Side-chain recognition between a minibinder and a NUDIX hydrolase

The site on this NUDIX hydrolase from Alphaproteobacteria posed a problem of mixed chemistry. Its strands and loops exposed methionine, valine, leucine and proline beside polar side chains and backbone groups. Covering nonpolar surface is generally favorable, whereas stripping water from a polar group carries a cost unless a new partner replaces it. The binder, 63 residues long, faced this surface with two helices.

Target sequence: MSSKLTVLTFPHADTLPVLSQSAALCYRIEKGKPRILLITTRRSRRWIIPKGWLNEGLTPSQSASREAWEEAGVVGLCERRPIGQFTYVKNRSGKGAAMVMVEVFPLYVQRVSTRYPESDERKRKWFSPKKASHRVPFPELAALLQGFGPKLN

Starting binder sequence: DGFYRDQLKVLQEFIARFKQMLKNMEDTGSKDEARRRDLQSYLAMFTKLEQALKAAIAREDNQ

Backbone model:
Amino acid sequence: MSSKLTVLTFPHADTLPVLSQSAALCYRIEKGKPRILLITTRRSRRWIIPKGWLNEGLTPSQSASREAWEEAGVVGLCERRPIGQFTYVKNRSGKGAAMVMVEVFPLYVQRVSTRYPESDERKRKWFSPKKASHRVPFPELAALLQGFGPKLN
Amino acid sequence: DGFYRDQLKVLQEFIARFKQMLKNMEDTGSKDEARRRDLQSYLAMFTKLEQALKAAIAREDNQ
Repeated sequence: MSSKLTVLTFPHADTLPVLSQSAALCYRIEKGKPRILLITTRRSRRWIIPKGWLNEGLTPSQSASREAWEEAGVVGLCERRPIGQFTYVKNRSGKGAAMVMVEVFPLYVQRVSTRYPESDERKRKWFSPKKASHRVPFPELAALLQGFGPKLN
Repeated sequence: DGFYRDQLKVLQEFIARFKQMLKNMEDTGSKDEARRRDLQSYLAMFTKLEQALKAAIAREDNQ
């Protein structure tokens, strides 16, 4: 699948790739408490939320929702506005490193499927916000997860 | 684990390059305010991330 990348370039200067992704903070409410779904990355098996490149023809929120299905097998109501962002370094073999900026969109999970596009490549697990925060390796993401609490009526 | 150190090394290269770009704009008298604001915004974000990575490394070193 192709994705559209945003790259900062300047005339007569080095290209410094700052790329954009969208991510879904997939959650459900169990006995009045939020639970957050994490998945593992393919190569390093680190815990993360579903994320991917922006797709031409989709909004950033729609791109996040698509990644939630492809990587985690969940469908639900994805907020149109992000609750925050995080940044990480992506090593690109043969292309040098890039900075990747990721907008995070809450997604209230309505359905969980046992078979989905990447089910054979990734593990997934539900965590409390505190435990999710301690599992992810990106400090800015950890902070967003720690403070996550949708308003309950 | 060298994960945070690898991230920090690359991030510091980006910070240095963005600082040089801002310096070049100042040295040439550039009036491209949109570009200046973008560079400053990214640099602020990267500097904040740098401090977070240094803190994470310090916590690992104390374990």

Every structure and every judgment of binding here came from computational prediction, and none was measured.

In the starting model, helix 1 of the binder ran from target P137 and F138 past V89 and M99 to L16. Helix 2 ran back from target F10 across M101 and T87 to P139. Each mutant was compared with the parent sequence, meaning the best design up to that point, and its mutations were kept only if it improved on that parent.

The mutation L53V weakened the modelled interaction. In helix 2, L53 had rested against the ring of target P139, and with valine the binder had no reliable placement. The shorter side chain may have fallen short of the proline.

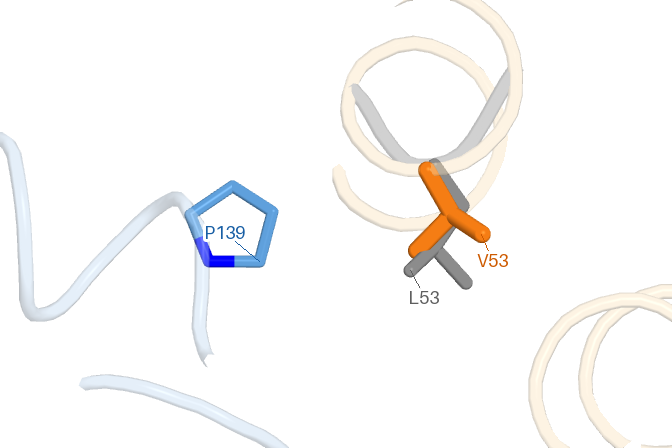
L53V near target P139, laid onto the parent's pose, with the old side chain gray, the new one orange and the target blue. The close-ups each come from a single predicted structure, whose polar contacts are dashed; some don't hold up in repeat predictions, and the text doesn't count them.

The double mutant Y4F and A52W was less likely to bind, by the model. Binder Y4 had hydrogen-bonded to the backbone of target P137, while A52 lay against target P139. No dependable complex emerged, and either the missing hydroxyl or the bulky indole could have been responsible.

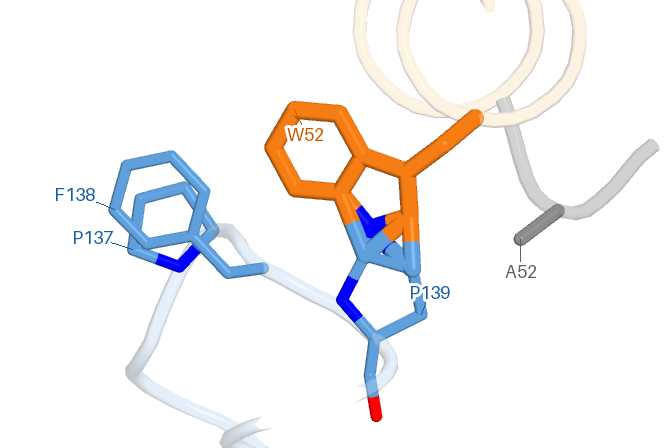
A52W beside target P137, F138 and P139.

R35L left the modelled interaction about the same. Arginine and leucine both touched target F10 from helix 2, which suggested that this contact did not need a positive charge.

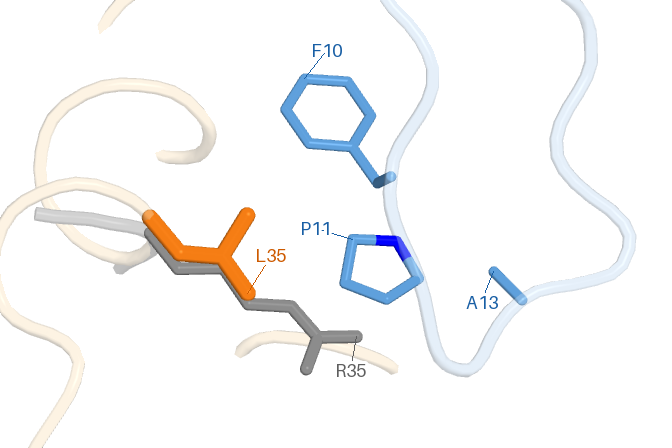
R35L with target F10, P11 and A13.

With F3V and L39F together, the modelled interaction got weaker. Binder F3 had nestled against target R46, P137 and F138, and L39 had met target F10 at the opposite end of the site. The mutant could not be placed with confidence. Loss of the ring at position 3 was a plausible cause, though the two mutations were not separated.

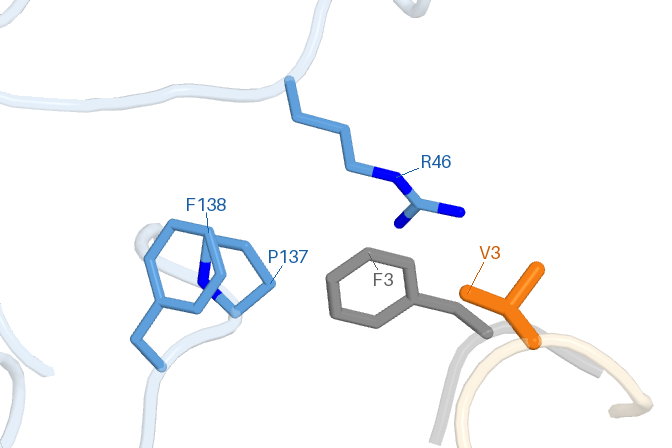
F3V laid onto the parent's pose, near target R46, P137 and F138.

Combining Q7L with L11N made binding less likely in the model. In helix 1, Q7 had hydrogen-bonded to the backbone of target V89, and L11 had covered target M99. The pair removed a hydrogen-bonding amide and made a nonpolar contact polar, either of which might explain why no clear binding mode remained.

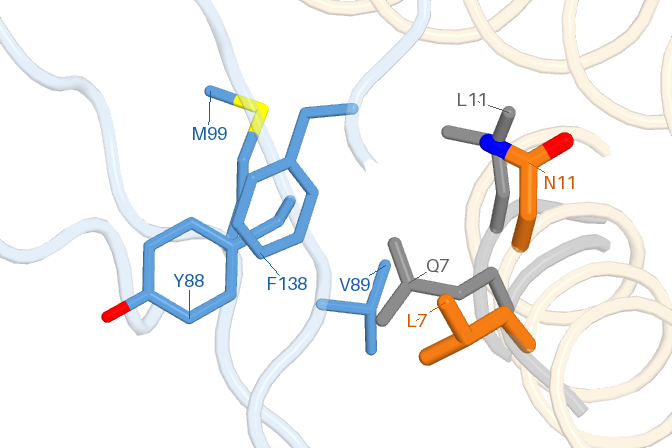
Q7L and L11N with target Y88, V89, M99 and F138.

The F18Y mutant was about as likely to bind as the parent sequence, by the model. Binder F18 had only grazed target V18, whereas tyrosine formed a hydrogen bond to the backbone of target L16. Elsewhere, binder Y4 lost its hold on target P137 and binder V10 left target A97, perhaps offsetting the gain.

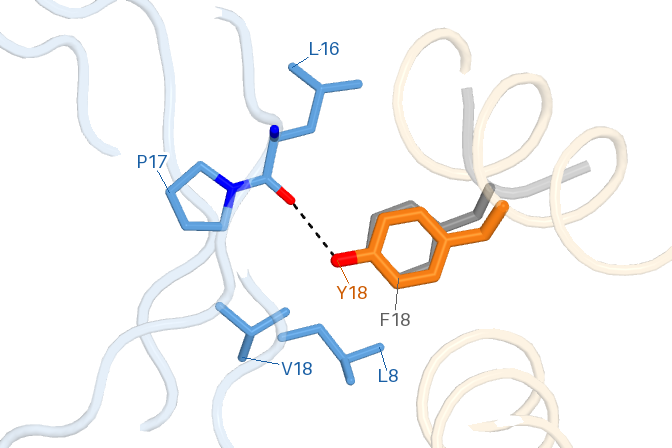
F18Y among target L8, L16, P17 and V18.

F14Y with L39Y made little difference to the modelled interaction. Binder F14 had lain among target L16, P17, A97, A98 and M99, and tyrosine stayed in that patch while bonding to the backbones of P17 and M99. Binder position 39 traded target F10 for contact and a backbone hydrogen bond with H12, and binder M21 also lost F10. The added bonds brought no net benefit, possibly because they merely replaced bonds to water.

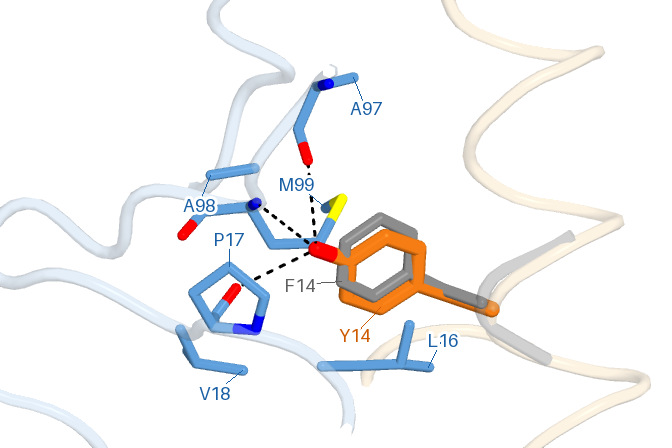
F14Y with target L16, P17, V18, A97, A98 and M99.

F14D and L53R together made the modelled interaction far weaker. Charged groups replaced both the ring lying between target L16 and M99 and the leucine on target P139, and no credible complex was predicted. Lost nonpolar contact and the cost of burying charge were the likely reasons.

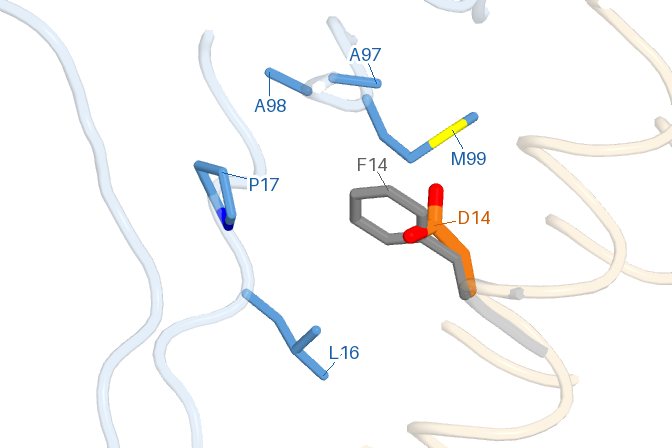
F14D laid onto the parent's pose, among target L16, P17, A97, A98 and M99.

The mutant carrying R35K and L53P was less likely to bind, by the model. The original residues had touched target F10 and P139, respectively, but the mutant's placement was uncertain. Proline was the stronger suspect, since it disrupts helices and position 35 had already tolerated leucine.

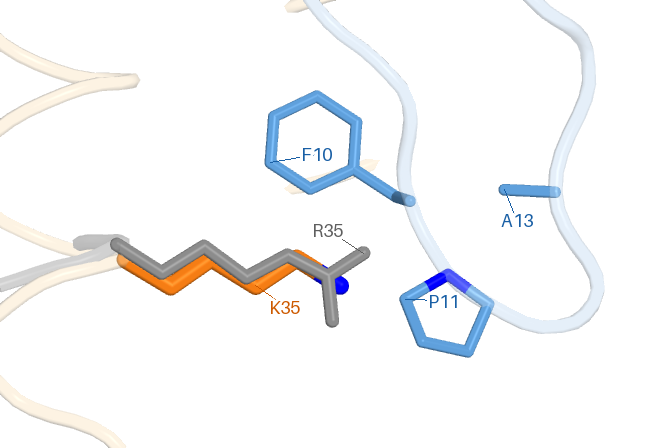
R35K laid onto the parent's pose, near target F10, P11 and A13.

Pairing L39Y with A52G weakened the modelled interaction. Binder L39 had met target F10 and A52 had met target P139, and no trustworthy arrangement replaced those contacts. Because L39Y had been tolerated alongside F14Y, the likelier cause was glycine, which removed a contacting methyl group and tends to loosen helices.

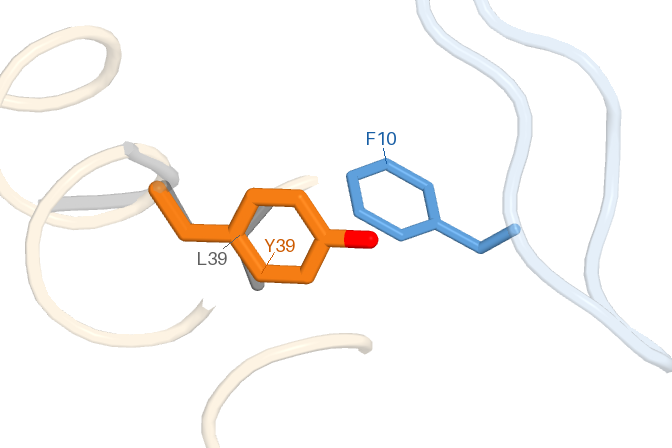
L39Y laid onto the parent's pose, beside target F10.

F46K with L49N lowered the modelled likelihood of binding. In helix 2, F46 had leaned on target M99, and L49 on target T87 and E140. The mutant found no settled position. A charge next to methionine was probably unfavorable, although the effect of asparagine could not be judged separately.

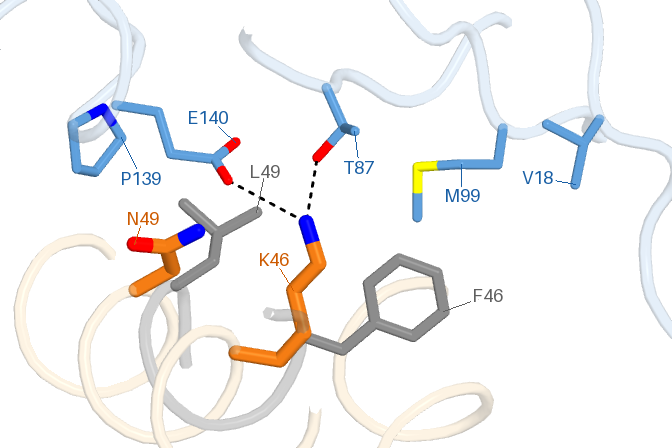
F46K and L49N with target V18, T87, M99, P139 and E140.

F3D alone gave a weaker modelled interaction. Aspartate might in principle have paired with target R46, but no convincing complex formed. As with valine at this position, the side chain seemed too small to replace a ring spread over target R46, P137 and F138.

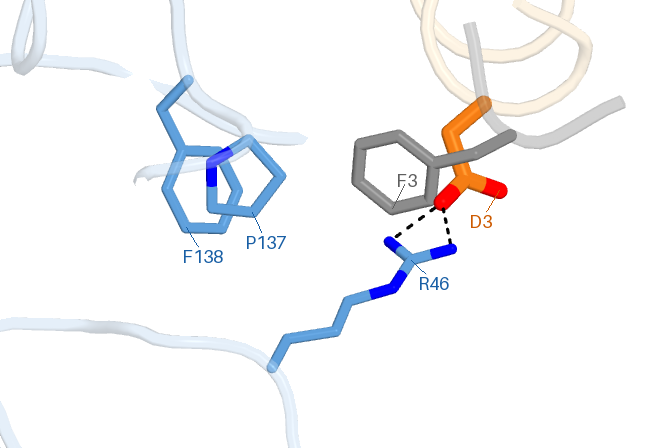
F3D near target R46, P137 and F138.

On its own, L53R made the design less likely to bind, by the model. Leucine's contact with target P139 gave way to an ill-defined complex. Taken with the valine and proline mutants, this suggested a preference for a nonpolar, helix-compatible residue with leucine's reach.

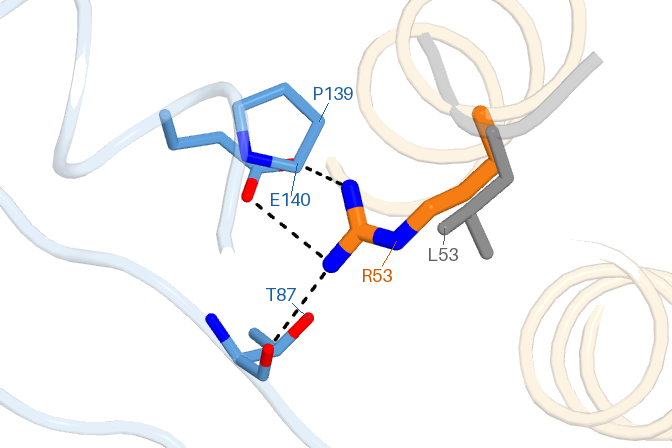
L53R with target T87, P139 and E140.

L49T made the modelled interaction far stronger. Threonine kept leucine's contacts with target T87 and E140 and added a hydrogen bond to E140. Binder F46 also reached target T87, although Y4 and V10 lost their respective contacts with target P137 and A97. A small side chain bearing both a methyl and a hydroxyl apparently suited this polar spot better than pure hydrocarbon. This mutant became the parent sequence.

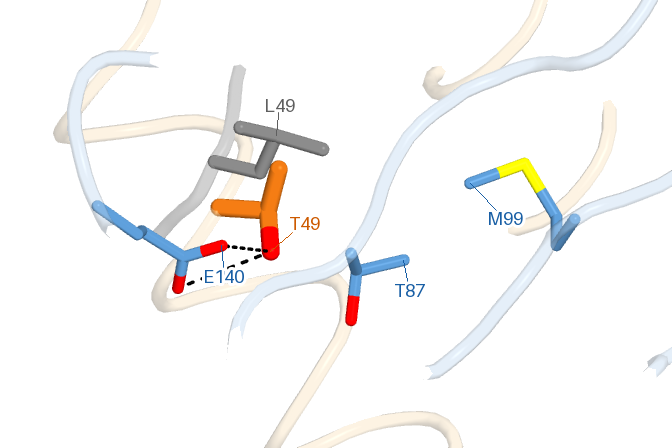
L49T with target T87, M99 and E140.

When Q7V and T49R were introduced into that parent, binding became far less likely in the model. The mutations removed the side chains that had hydrogen-bonded to the target's V89 backbone and to E140, and the binder was no longer reliably positioned. Arginine could complement glutamate in charge but may have been too long here, and the loss of Q7 may have mattered as much.

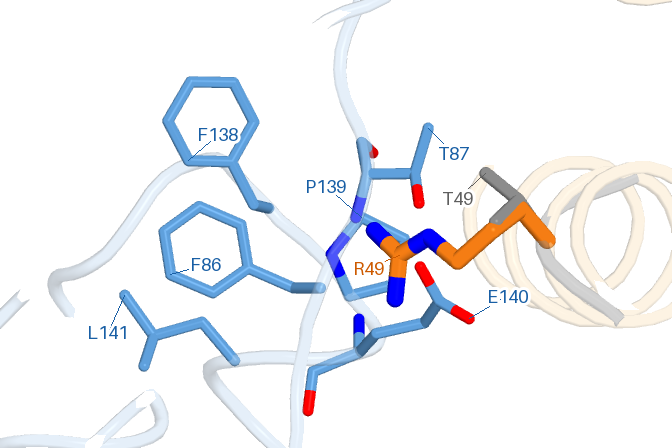
T49R laid onto the parent's pose, near target F86, T87, F138, P139, E140 and L141.

With D38T and M45S, the modelled interaction grew much stronger. Binder position 38 made no persistent target contact before or after. At position 45, methionine's contact with target M101 was exchanged for a hydrogen bond from serine to target Q85, while binder R17 lost touch with target L16. The new bond was the most evident explanation, but a contribution from D38T could not be excluded. Both mutations joined L49T in the parent sequence.

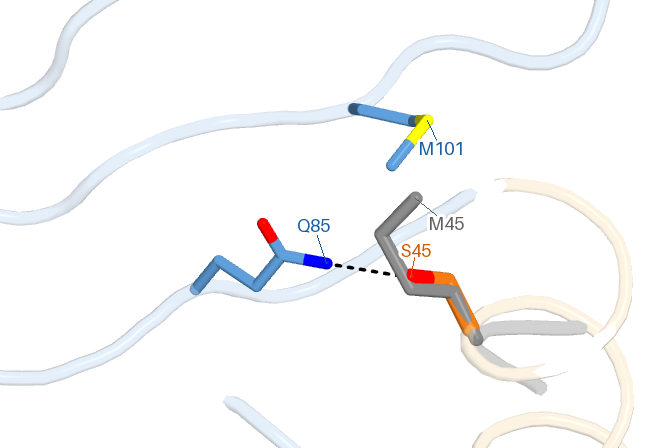
M45S with target Q85 and M101.

F18V together with Y42W was more likely to bind, by the model. In this parent, binder F18 had contacted target F10 and V18, whereas the valine merely brushed target L16. Tryptophan kept tyrosine's contacts with target V18 and M101 and extended to L16. Binder F14 and F46 both gained target V18, and binder R17 regained target L16. The smaller residue may have made room for the larger ring, though neither mutation was tested alone. Both were kept.

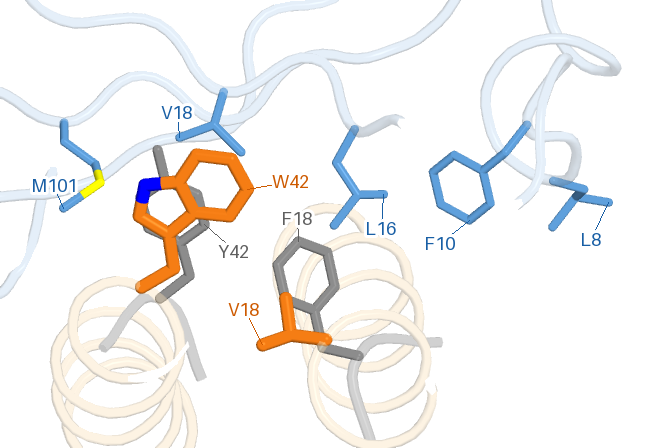
Y42W and F18V with target L8, F10, L16, V18 and M101.

The best design overall thus carried F18V, D38T, Y42W, M45S and L49T. Its interface was predicted with confidence, and its modelled interaction was far stronger than that of the starting binder.

Final binder sequence: DGFYRDQLKVLQEFIARVKQMLKNMEDTGSKDEARRRTLQSWLASFTKTEQALKAAIAREDNQ

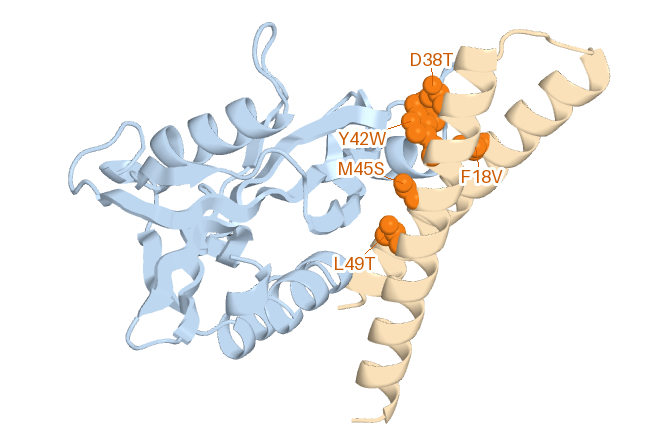
The whole final complex, with the target pale blue, the binder pale orange and the side chains that differ from the start as orange spheres.

The predictions favored a nonpolar center, with the binder's aromatic F14, W42 and F46, supported by L11, covering target L16, V18, M99 and M101. Beside it they favored small hydroxyl-bearing residues: T49 bonded to target E140 and, on less direct evidence, S45 bonded to target Q85. The target stretch from P137 to P139 was best served by a ring at binder position 3, leucine at 53 and probably alanine at 52. Glutamine at binder position 7, against target V89, also seemed worth retaining, although it was changed only in double mutants.

The predictions disfavored charged or shortened side chains at binder positions 3 and 53 and, in paired mutations, charge at 14, 46 or 49, asparagine at 11, and glycine or proline in helix 2 opposite target P139. Extra tyrosine hydrogen bonds to the target backbone offered no predicted advantage, so the placement of a polar group appeared to matter more than simply adding one.